Nanobody variants against a GIY-YIG nuclease family protein

The target, a GIY-YIG nuclease family protein: MAYVYILRCRDGTYYTGYTTDLERRVKEHNRGTAARYTRGRTPVELVYFEECSSRELAMQREAAIKRLNRRQKESLIRKGYPSGSR

The starting nanobody, numbered sequentially along its chain: QVQLQESGGGLVQPGGSLRLSCAASGFTFSILSMSWVRQAPGEGREWVSTIWATTLATYYADSVKGRFTIARDNVKNTLYLLMDSLKSDDTAVYYCARLAFGPGLKPYWGQGTQVTVSS

A model of the two together, with the target as the first chain:
Amino acid sequence: MAYVYILRCRDGTYYTGYTTDLERRVKEHNRGTAARYTRGRTPVELVYFEECSSRELAMQREAAIKRLNRRQKESLIRKGYPSGSR
Amino acid sequence: QVQLQESGGGLVQPGGSLRLSCAASGFTFSILSMSWVRQAPGEGREWVSTIWATTLATYYADSVKGRFTIARDNVKNTLYLLMDSLKSDDTAVYYCARLAFGPGLKPYWGQGTQVTVSS
Repeated sequence: MAYVYILRCRDGTYYTGYTTDLERRVKEHNRGTAARYTRGRTPVELVYFEECSSRELAMQREAAIKRLNRRQKESLIRKGYPSGSR
Repeated sequence: QVQLQESGGGLVQPGGSLRLSCAASGFTFSILSMSWVRQAPGEGREWVSTIWATTLATYYADSVKGRFTIARDNVKNTLYLLMDSLKSDDTAVYYCARLAFGPGLKPYWGQGTQVTVSS
């Protein structure tokens, strides 16, 4: 079981990644021990994730999400929130 | 296996207070944004408040700002809504909601708790 996820960084930018353990990975990002991009942009908030049946599918999906522009990422994220919420 | 159990509703007079609770299980509560929504009889669901998981940023609908406070306890996996200065317009079933994930997934809702404000 693998996950593709989107983080919202302190500066309002988004980071996309994949992992086999969401809780561990989010904590690593917030400790500054995961990726250079997020190290200077903590705290980060998990705002989206998908389950994938294999690492290979998660990597493919991660690449696809990384190609999205900001508006497209926000549209994807919004589908996960109650209607009318922020 | 995701479960959300709301409690703390009841009958209260205008101007009164209530504290709602939502016990969460079956998912990693501490990394997910949580919301309260409400539904009055014959109406659609109305978003009330959201709290983020890490930054703990809070957001409120205009109709409840200054009267309601959302909070969470990531150790007890519990979401709260402190409601003060209650009005008849606040009468509704209140639901806690979890961030929905992935294509085709829908938000998880509890069964709700009834709040009735009447003179």

Structures and outcomes alike are computed, not measured, so each change in binding reflects how a variant's predicted interface is rated.

1. What does Thr54Asn/Tyr59Gly/Phe101Asn do to the starting nanobody? Prediction: The variant ranks lower, so the start remains the current lead. Originally, the backbone of binder Thr54 hydrogen-bonds to target Glu45, while binder Tyr59 and Phe101 rest against target Arg86 and Phe49, respectively. The variant cannot be placed reliably on the target, so its contacts are unknown and no single replacement takes the blame.

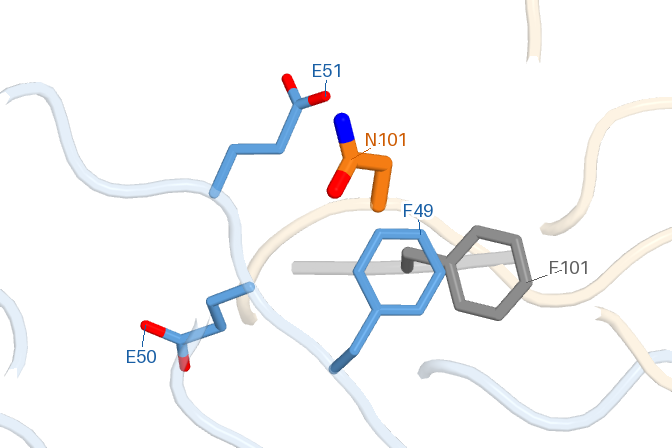
Phe101Asn near target Phe49, Glu50 and Glu51, with the old side chain gray, the new one orange and target residues blue. Only one of the repeated predictions is pictured each time, with dashes for its possible hydrogen bonds; the text follows the consensus of the predictions, so the two can differ.

2. How does Tyr59Arg/Leu99Val/Pro103Asn compare with the start? Prediction: It is about neutral and is not kept. Binder Arg59 lacks the tyrosine's contact with target Arg86, and the shorter Val99 retains target Tyr81 but loses Val47. Binder position 103 trades packing against target Glu50 for a hydrogen bond to the Glu51 backbone, which may offset those losses.

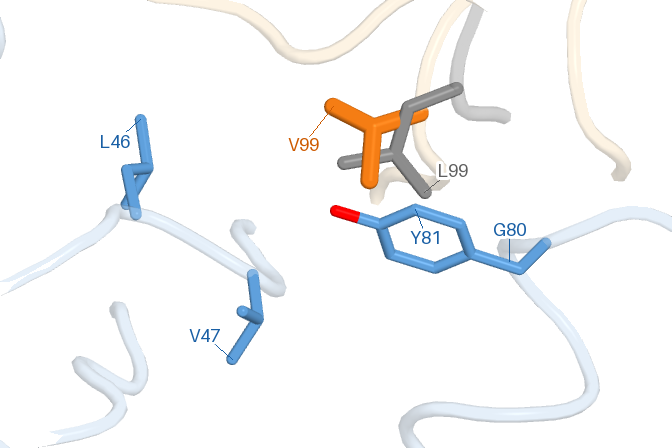
Leu99Val beside target Leu46, Val47, Gly80 and Tyr81.

3. What about Thr28Pro/Ser33Ala, both in the first binding loop, CDR1? Prediction: This variant outperforms the start in silico and becomes the current lead. Binder Pro28 lies against target Glu23, as threonine did. Target Tyr81 loses steady contact with binder position 33 and meets binder Trp52, which leaves target Arg8. Proline may stiffen the loop, but the contacts offer no clear explanation.

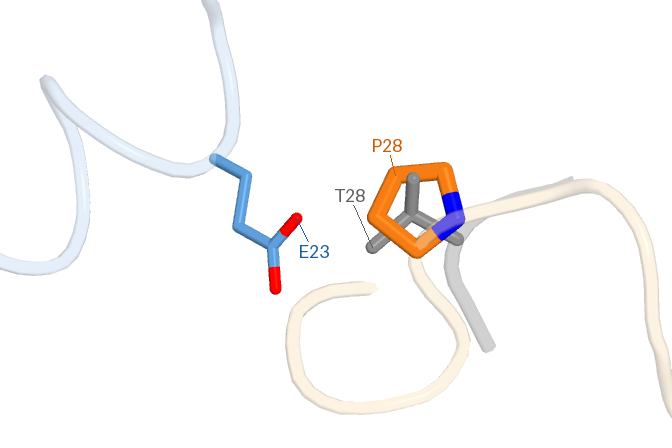
Thr28Pro next to target Glu23.

4. Where does Ile31Arg/Thr54His/Ala100Thr rank? Prediction: Far lower than the current lead, which stays. Binder Ile31 sits against target Leu22, Glu23 and Val26, binder Thr54 bonds to target Glu45, and binder Ala100 grazes target Gly80. No dependable arrangement emerges after the replacements. A charged arginine plausibly suits that partly hydrophobic helix surface poorly, though its effect is not isolated.

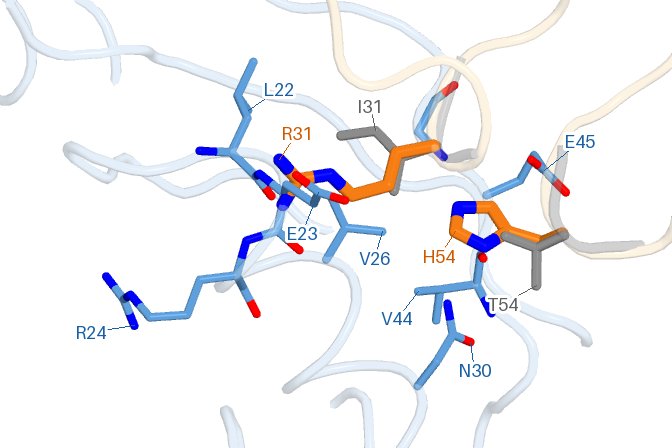
Ile31Arg/Thr54His laid onto the earlier design's pose, near target Leu22, Glu23, Val26 and Glu45.

5. What follows from Ile31Tyr/Phe101Trp/Gly102Pro? Prediction: The result is a much poorer predicted binder and is set aside. In the current lead's CDR3 loop, Phe101 touches target Val47, Tyr48, Phe49, Gly80 and Tyr81, while Gly102 skims the target strand from Tyr48 to Glu50. The variant's placement is uncertain. Larger rings may crowd the interface, and proline both restricts the backbone and removes its hydrogen-bond donor.

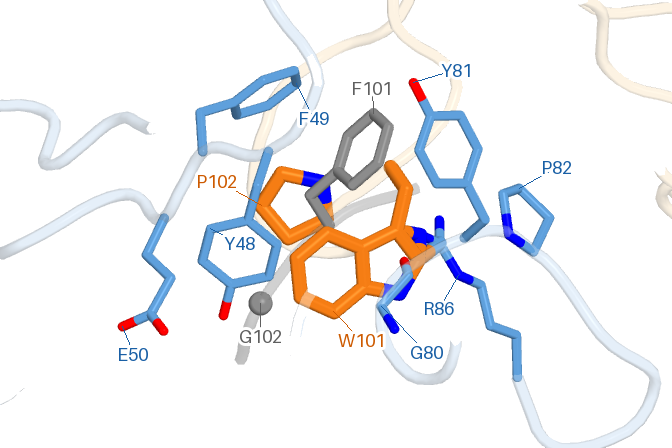
Phe101Trp/Gly102Pro with target Tyr48, Phe49, Glu50 and Tyr81.

6. What happens with Phe101Gly alone? Prediction: The replacement is beneficial in silico and is carried forward. Binder Gly101 gives up the ring's contacts and only brushes target Phe49, but its neighbours gain. Binder Leu99 reaches target Phe49, binder Ala100 settles against target Gly80, and binder Gly102 forms a backbone-to-backbone hydrogen bond with target Phe49. Removing the ring apparently lets the loop lie closer to the strand.

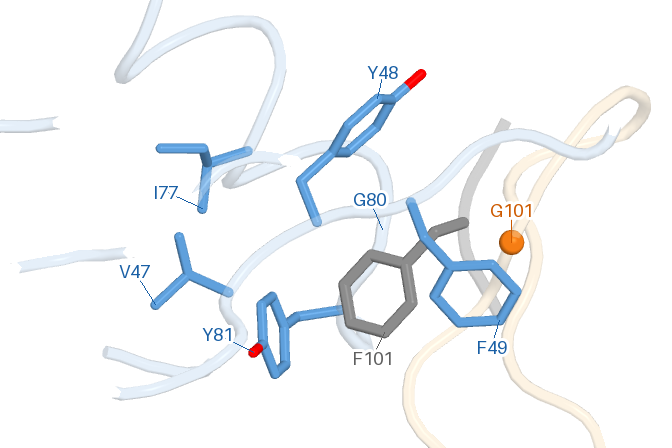
Phe101Gly among target Val47, Tyr48, Phe49, Gly80 and Tyr81.

7. How does Ile31Met/Arg98Phe/Gly102Ala fare? Prediction: It underperforms by a wide margin and is dropped. Beforehand, binder Ile31 nestles among target Leu22, Glu23, Val26 and Leu46, while target Phe49 receives a light touch from binder Arg98 and the backbone bond from Gly102. The variant has no trustworthy pose. Even a methyl group at 102 might disturb that pairing, but either other replacement could be responsible.

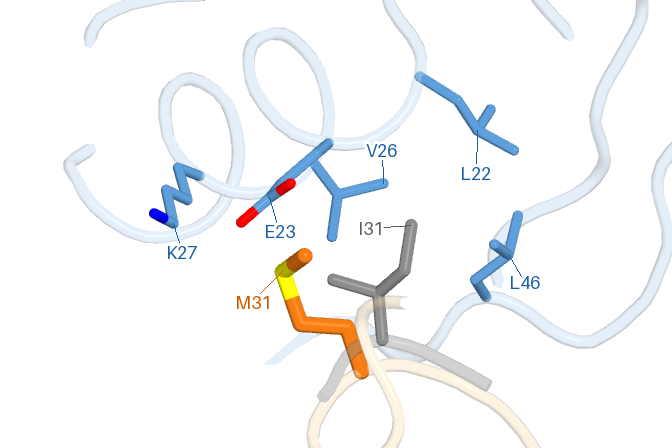
Ile31Met facing target Leu22, Glu23, Val26 and Leu46.

8. What should we expect of Pro28Arg/Ile31Lys/Trp52Tyr? Prediction: The combination is strongly deleterious, leaving the current lead in place. It alters binder Pro28 and Ile31, which cover the target helix around Glu23, and binder Trp52, which meets target Glu45, Val47 and Tyr81. Positive charges might seem suited to target Glu23, yet no reliable complex is modelled. Every variant replacing binder Ile31 has behaved this way, though always with other replacements present.

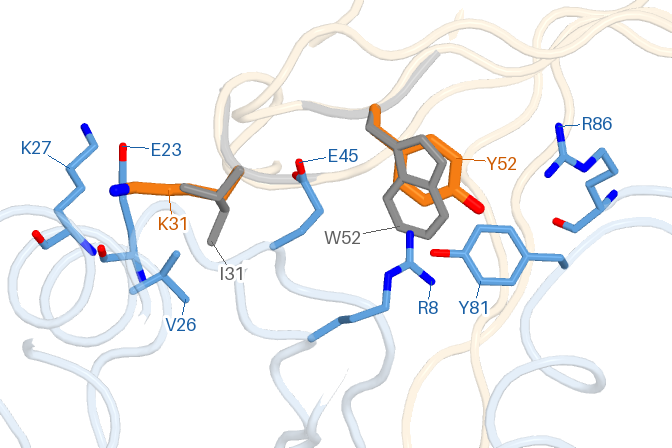
Trp52Tyr/Ile31Lys laid onto the earlier design's pose, near target Arg8, Glu23, Val26 and Glu45.

9. Does Arg98Val change anything? Prediction: It ranks lower, so arginine stays. Binder Arg98 only grazes target Phe49, and valine makes no lasting target contact. Although binder Ser30 gains a hydrogen bond to target Glu23, binder Ala100 leaves target Gly80 and binder Gly102 loses its bond to target Phe49. The arginine may therefore work indirectly, by supporting the shape of CDR3.

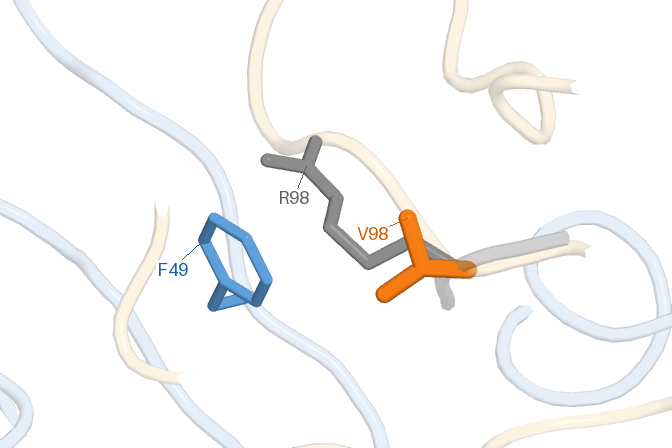
Arg98Val near target Phe49.

10. What is the effect of Leu32Phe/Ala33Tyr/Leu99Thr? Prediction: This is a better predicted binder and becomes the current lead. Binder Phe32 touches target Leu46 as well as Phe49, and binder Tyr33 touches target Val47 as well as Tyr81. Binder Thr99 gives up target Tyr81, keeps Phe49 and hydrogen-bonds to the Gly80 backbone. Binder Thr54 also gains a bond to the target Val44 backbone. Fuller coverage of the hydrophobic strand may explain the joint gain.

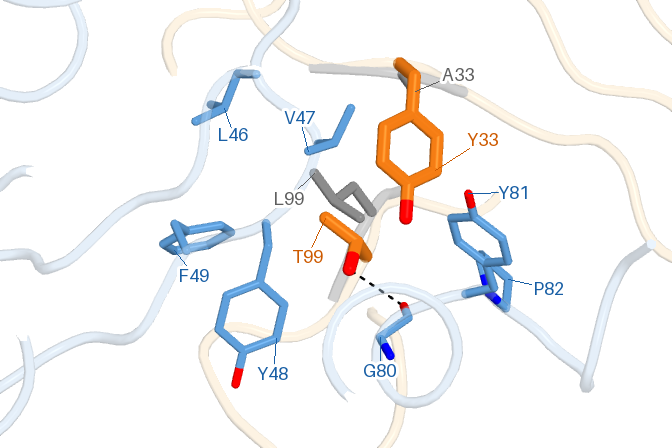
Leu99Thr/Ala33Tyr beside target Val47, Phe49, Gly80 and Tyr81.

11. How does Trp52Glu play out in this setting? Prediction: It underperforms in silico and is not adopted. Binder Trp52 rests on target Glu45 and Val47. Glutamate forms a salt bridge with target Arg8, but loses Val47 and sits close to the like charge of Glu45. Binder Thr54 also loses hydrogen bonds to target Val44 and Glu45. Here the costs seem to outweigh the new charge pair.

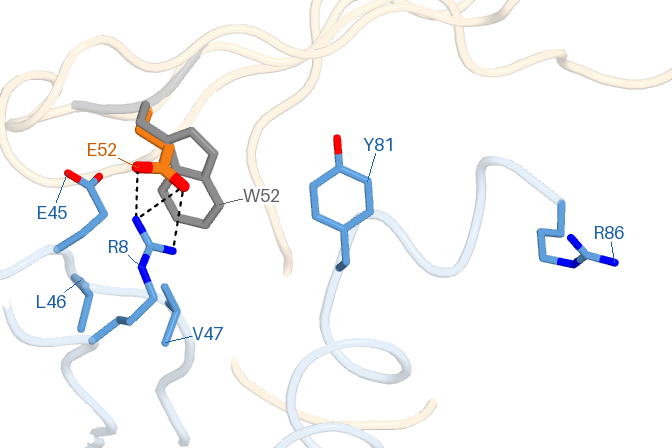
Trp52Glu with target Arg8, Glu45 and Val47.

12. And what of Phe32Leu/Trp52Glu/Thr99Leu? Prediction: The variant ranks below the current lead, which is retained. Binder Leu32 keeps target Leu46 and Phe49, and binder Glu52 again bridges to target Arg8 while binder Thr54 loses its bonds. Binder Leu99 touches target Phe49 but lacks threonine's bond to Gly80, whose backbone pairs with binder Ala100 instead. The new polar contacts apparently fall short of covering the losses.

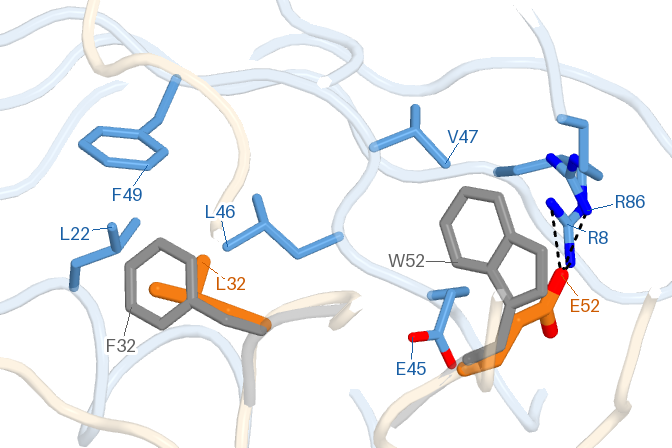
Trp52Glu/Phe32Leu near target Arg8, Glu45, Leu46 and Phe49.

13. Where does Phe32Leu/Ala100Leu/Gly102Gln land? Prediction: It ranks far lower and is discarded. Binder Leu100 reaches target Leu46, Val47 and Phe49, much more than alanine did, while binder Leu32 loses target Leu46. Binder Gln102 meets target Glu50 and bonds to the Glu51 backbone, replacing glycine's pairing with Phe49. Binder Thr54 loses its bonds too, so the added bulk may shift the nanobody out of a better fit.

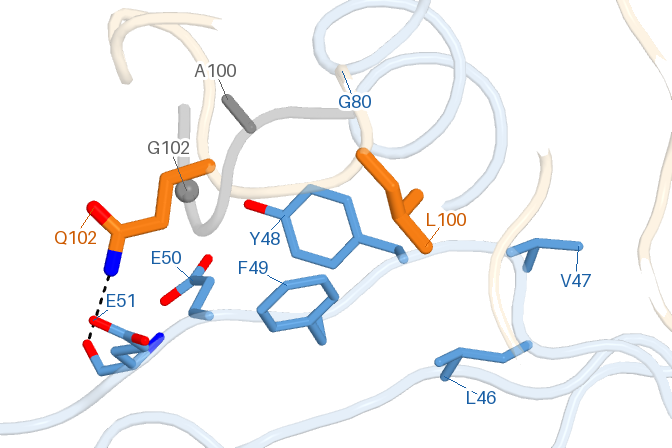
Gly102Gln/Ala100Leu along target Leu46, Val47, Phe49, Glu50 and Glu51.

14. What does Phe32Leu/Thr99Leu do with binder Trp52 in place? Prediction: The pair is strongly deleterious and is not kept. Binder Leu32 still contacts target Leu46 and Phe49, while binder Leu99 gains target Val47 and forfeits the bond to Gly80. Binder Thr54 again loses its bonds. Leu99 may compete with binder Tyr33 for room at target Val47. Variant 12 differs only by Glu52 and falls less, hinting that glutamate's value depends on its surroundings.

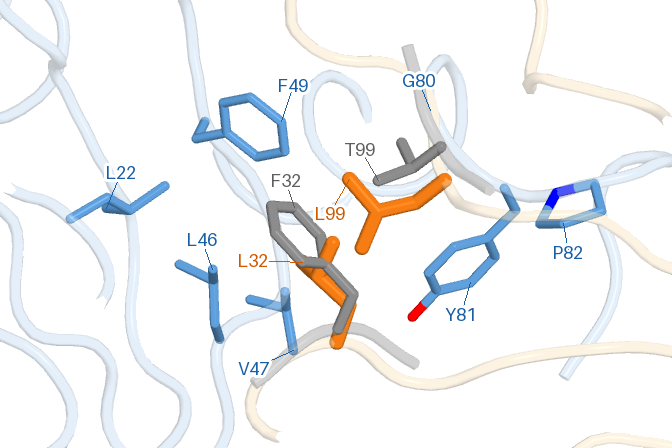
Thr99Leu/Phe32Leu beside target Leu46, Val47, Phe49 and Gly80.

15. How does Tyr33Ala perform by itself? Prediction: It gives a much poorer predicted binder, so the current lead stands. Binder Ala33 keeps target Tyr81 but no longer reaches Val47. Hydrogen bonds also vanish from binder Thr99 to target Gly80 and from binder Thr54 to target Glu45. With small side chains at both 33 and 99, the binder probably leaves the surface around target Val47 underfilled.

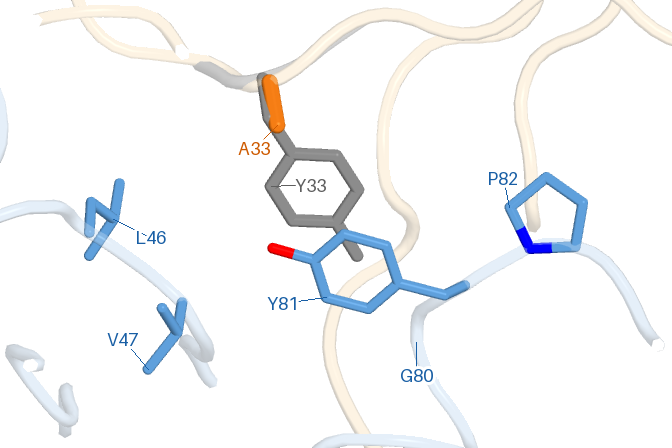
Tyr33Ala near target Val47, Gly80 and Tyr81.

16. What comes of Tyr33Ala/Trp52Glu/Thr99Leu? Prediction: The variant outperforms the current lead in silico and takes its place. Binder Ala33 makes only glancing contacts, while Leu99 spreads across target Leu46, Val47, Phe49, Gly80 and Tyr81. Binder Glu52 bridges to target Arg8, still close to Glu45, and binder Phe32 gains target Leu22. Binder framework residues Val37 and Trp47 both gain target Pro82. Each replacement has appeared in a losing variant, but together they seem to fit, with leucine filling space that tyrosine vacates.

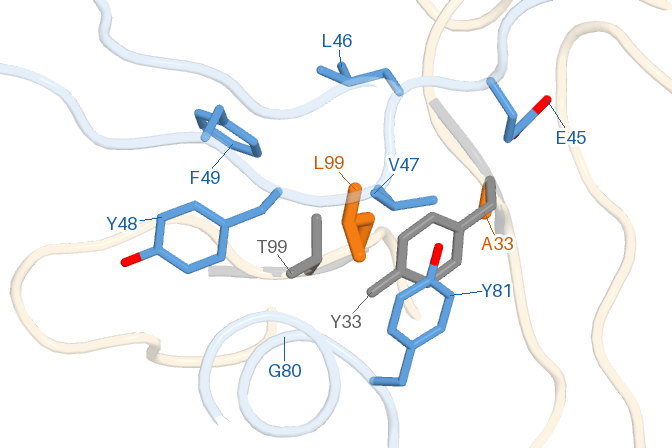
Thr99Leu/Tyr33Ala among target Leu46, Val47, Phe49, Gly80 and Tyr81.

17. What difference does Glu52Leu make now? Prediction: The variant ranks far lower, and glutamate is retained. Binder Leu52 still lies against target Glu45 and removes the like-charge pairing, but cannot form the salt bridge to target Arg8. Binder Phe32 also loses target Leu22. This single replacement suggests that, in this setting, the bridge is worth more than the nearby repulsion costs.

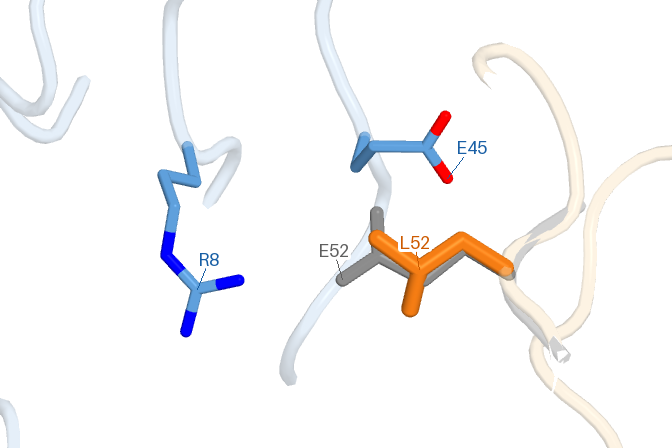
Glu52Leu beside target Arg8 and Glu45.

18. How does Pro28Thr/Glu52Tyr/Thr54Ile compare? Prediction: It underperforms and is not carried forward. Binder Thr28 adds a hydrogen bond to target Glu23, and binder Tyr52 rests on target Glu45 and Tyr81 without bridging to Arg8. Binder Ile54 keeps its backbone bond to target Glu45 but, having no hydroxyl, loses the bond to Val44. The lost polar contacts plausibly outweigh the gains.

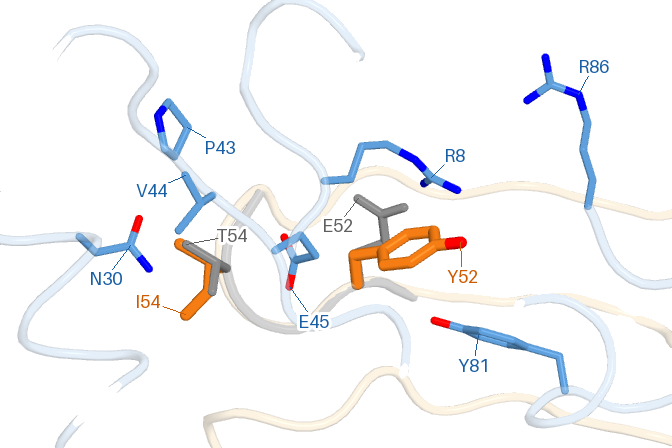
Glu52Tyr/Thr54Ile with target Arg8, Val44, Glu45 and Tyr81.

The best design overall is variant 16. It differs from the start by Thr28Pro/Leu32Phe/Ser33Ala/Trp52Glu/Phe101Gly, ranks far higher and has a confidently predicted interface.

Its sequence: QVQLQESGGGLVQPGGSLRLSCAASGFPFSIFAMSWVRQAPGEGREWVSTIEATTLATYYADSVKGRFTIARDNVKNTLYLLMDSLKSDDTAVYYCARLAGGPGLKPYWGQGTQVTVSS

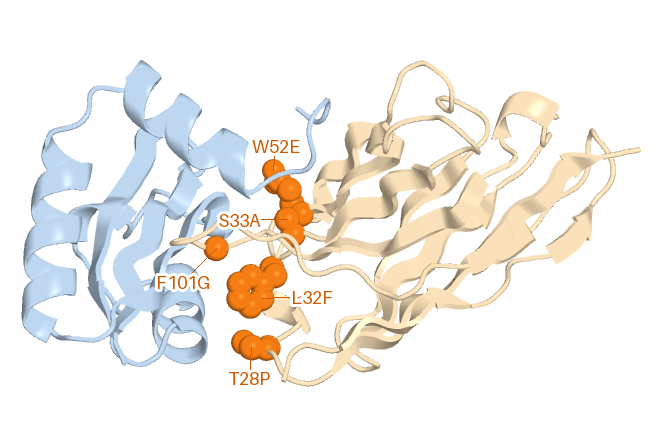
The whole final complex, with the target pale blue, the binder pale orange and side chains that differ from the start as orange spheres.

What, then, does this target want from a binder? The predictions favor hydrophobic side chains at binder positions 31, 32 and 99. Ile31 and Phe32 together cover target Leu22, Val26, Leu46 and Phe49, and Leu99 spans from the target strand to Gly80 and Tyr81. Alongside them, binder Val37 and Trp47 rest on target Pro82. Binder positions 33 and 99 appear to need one large and one small partner: alanine with leucine, or tyrosine with threonine.

Around that core, the predictions favor specific polar contacts. Binder Glu52 pairs with target Arg8, and does best in the company of binder Ala33 and Leu99. The backbone of binder residues 53 to 55 holds target Glu45, while the hydroxyl-bearing Thr54 also bonds to target Val44. Small residues at binder positions 100 to 102 seem to allow backbone pairing with target Gly80, Phe49 and Glu51.

The predictions disfavor a phenylalanine ring at binder position 101, valine in place of Arg98, and leucine in place of Glu52. Less certainly, since these changes only come in combinations, they also argue against replacing binder Ile31 or Thr54 and against enlarging Ala100 or Gly102.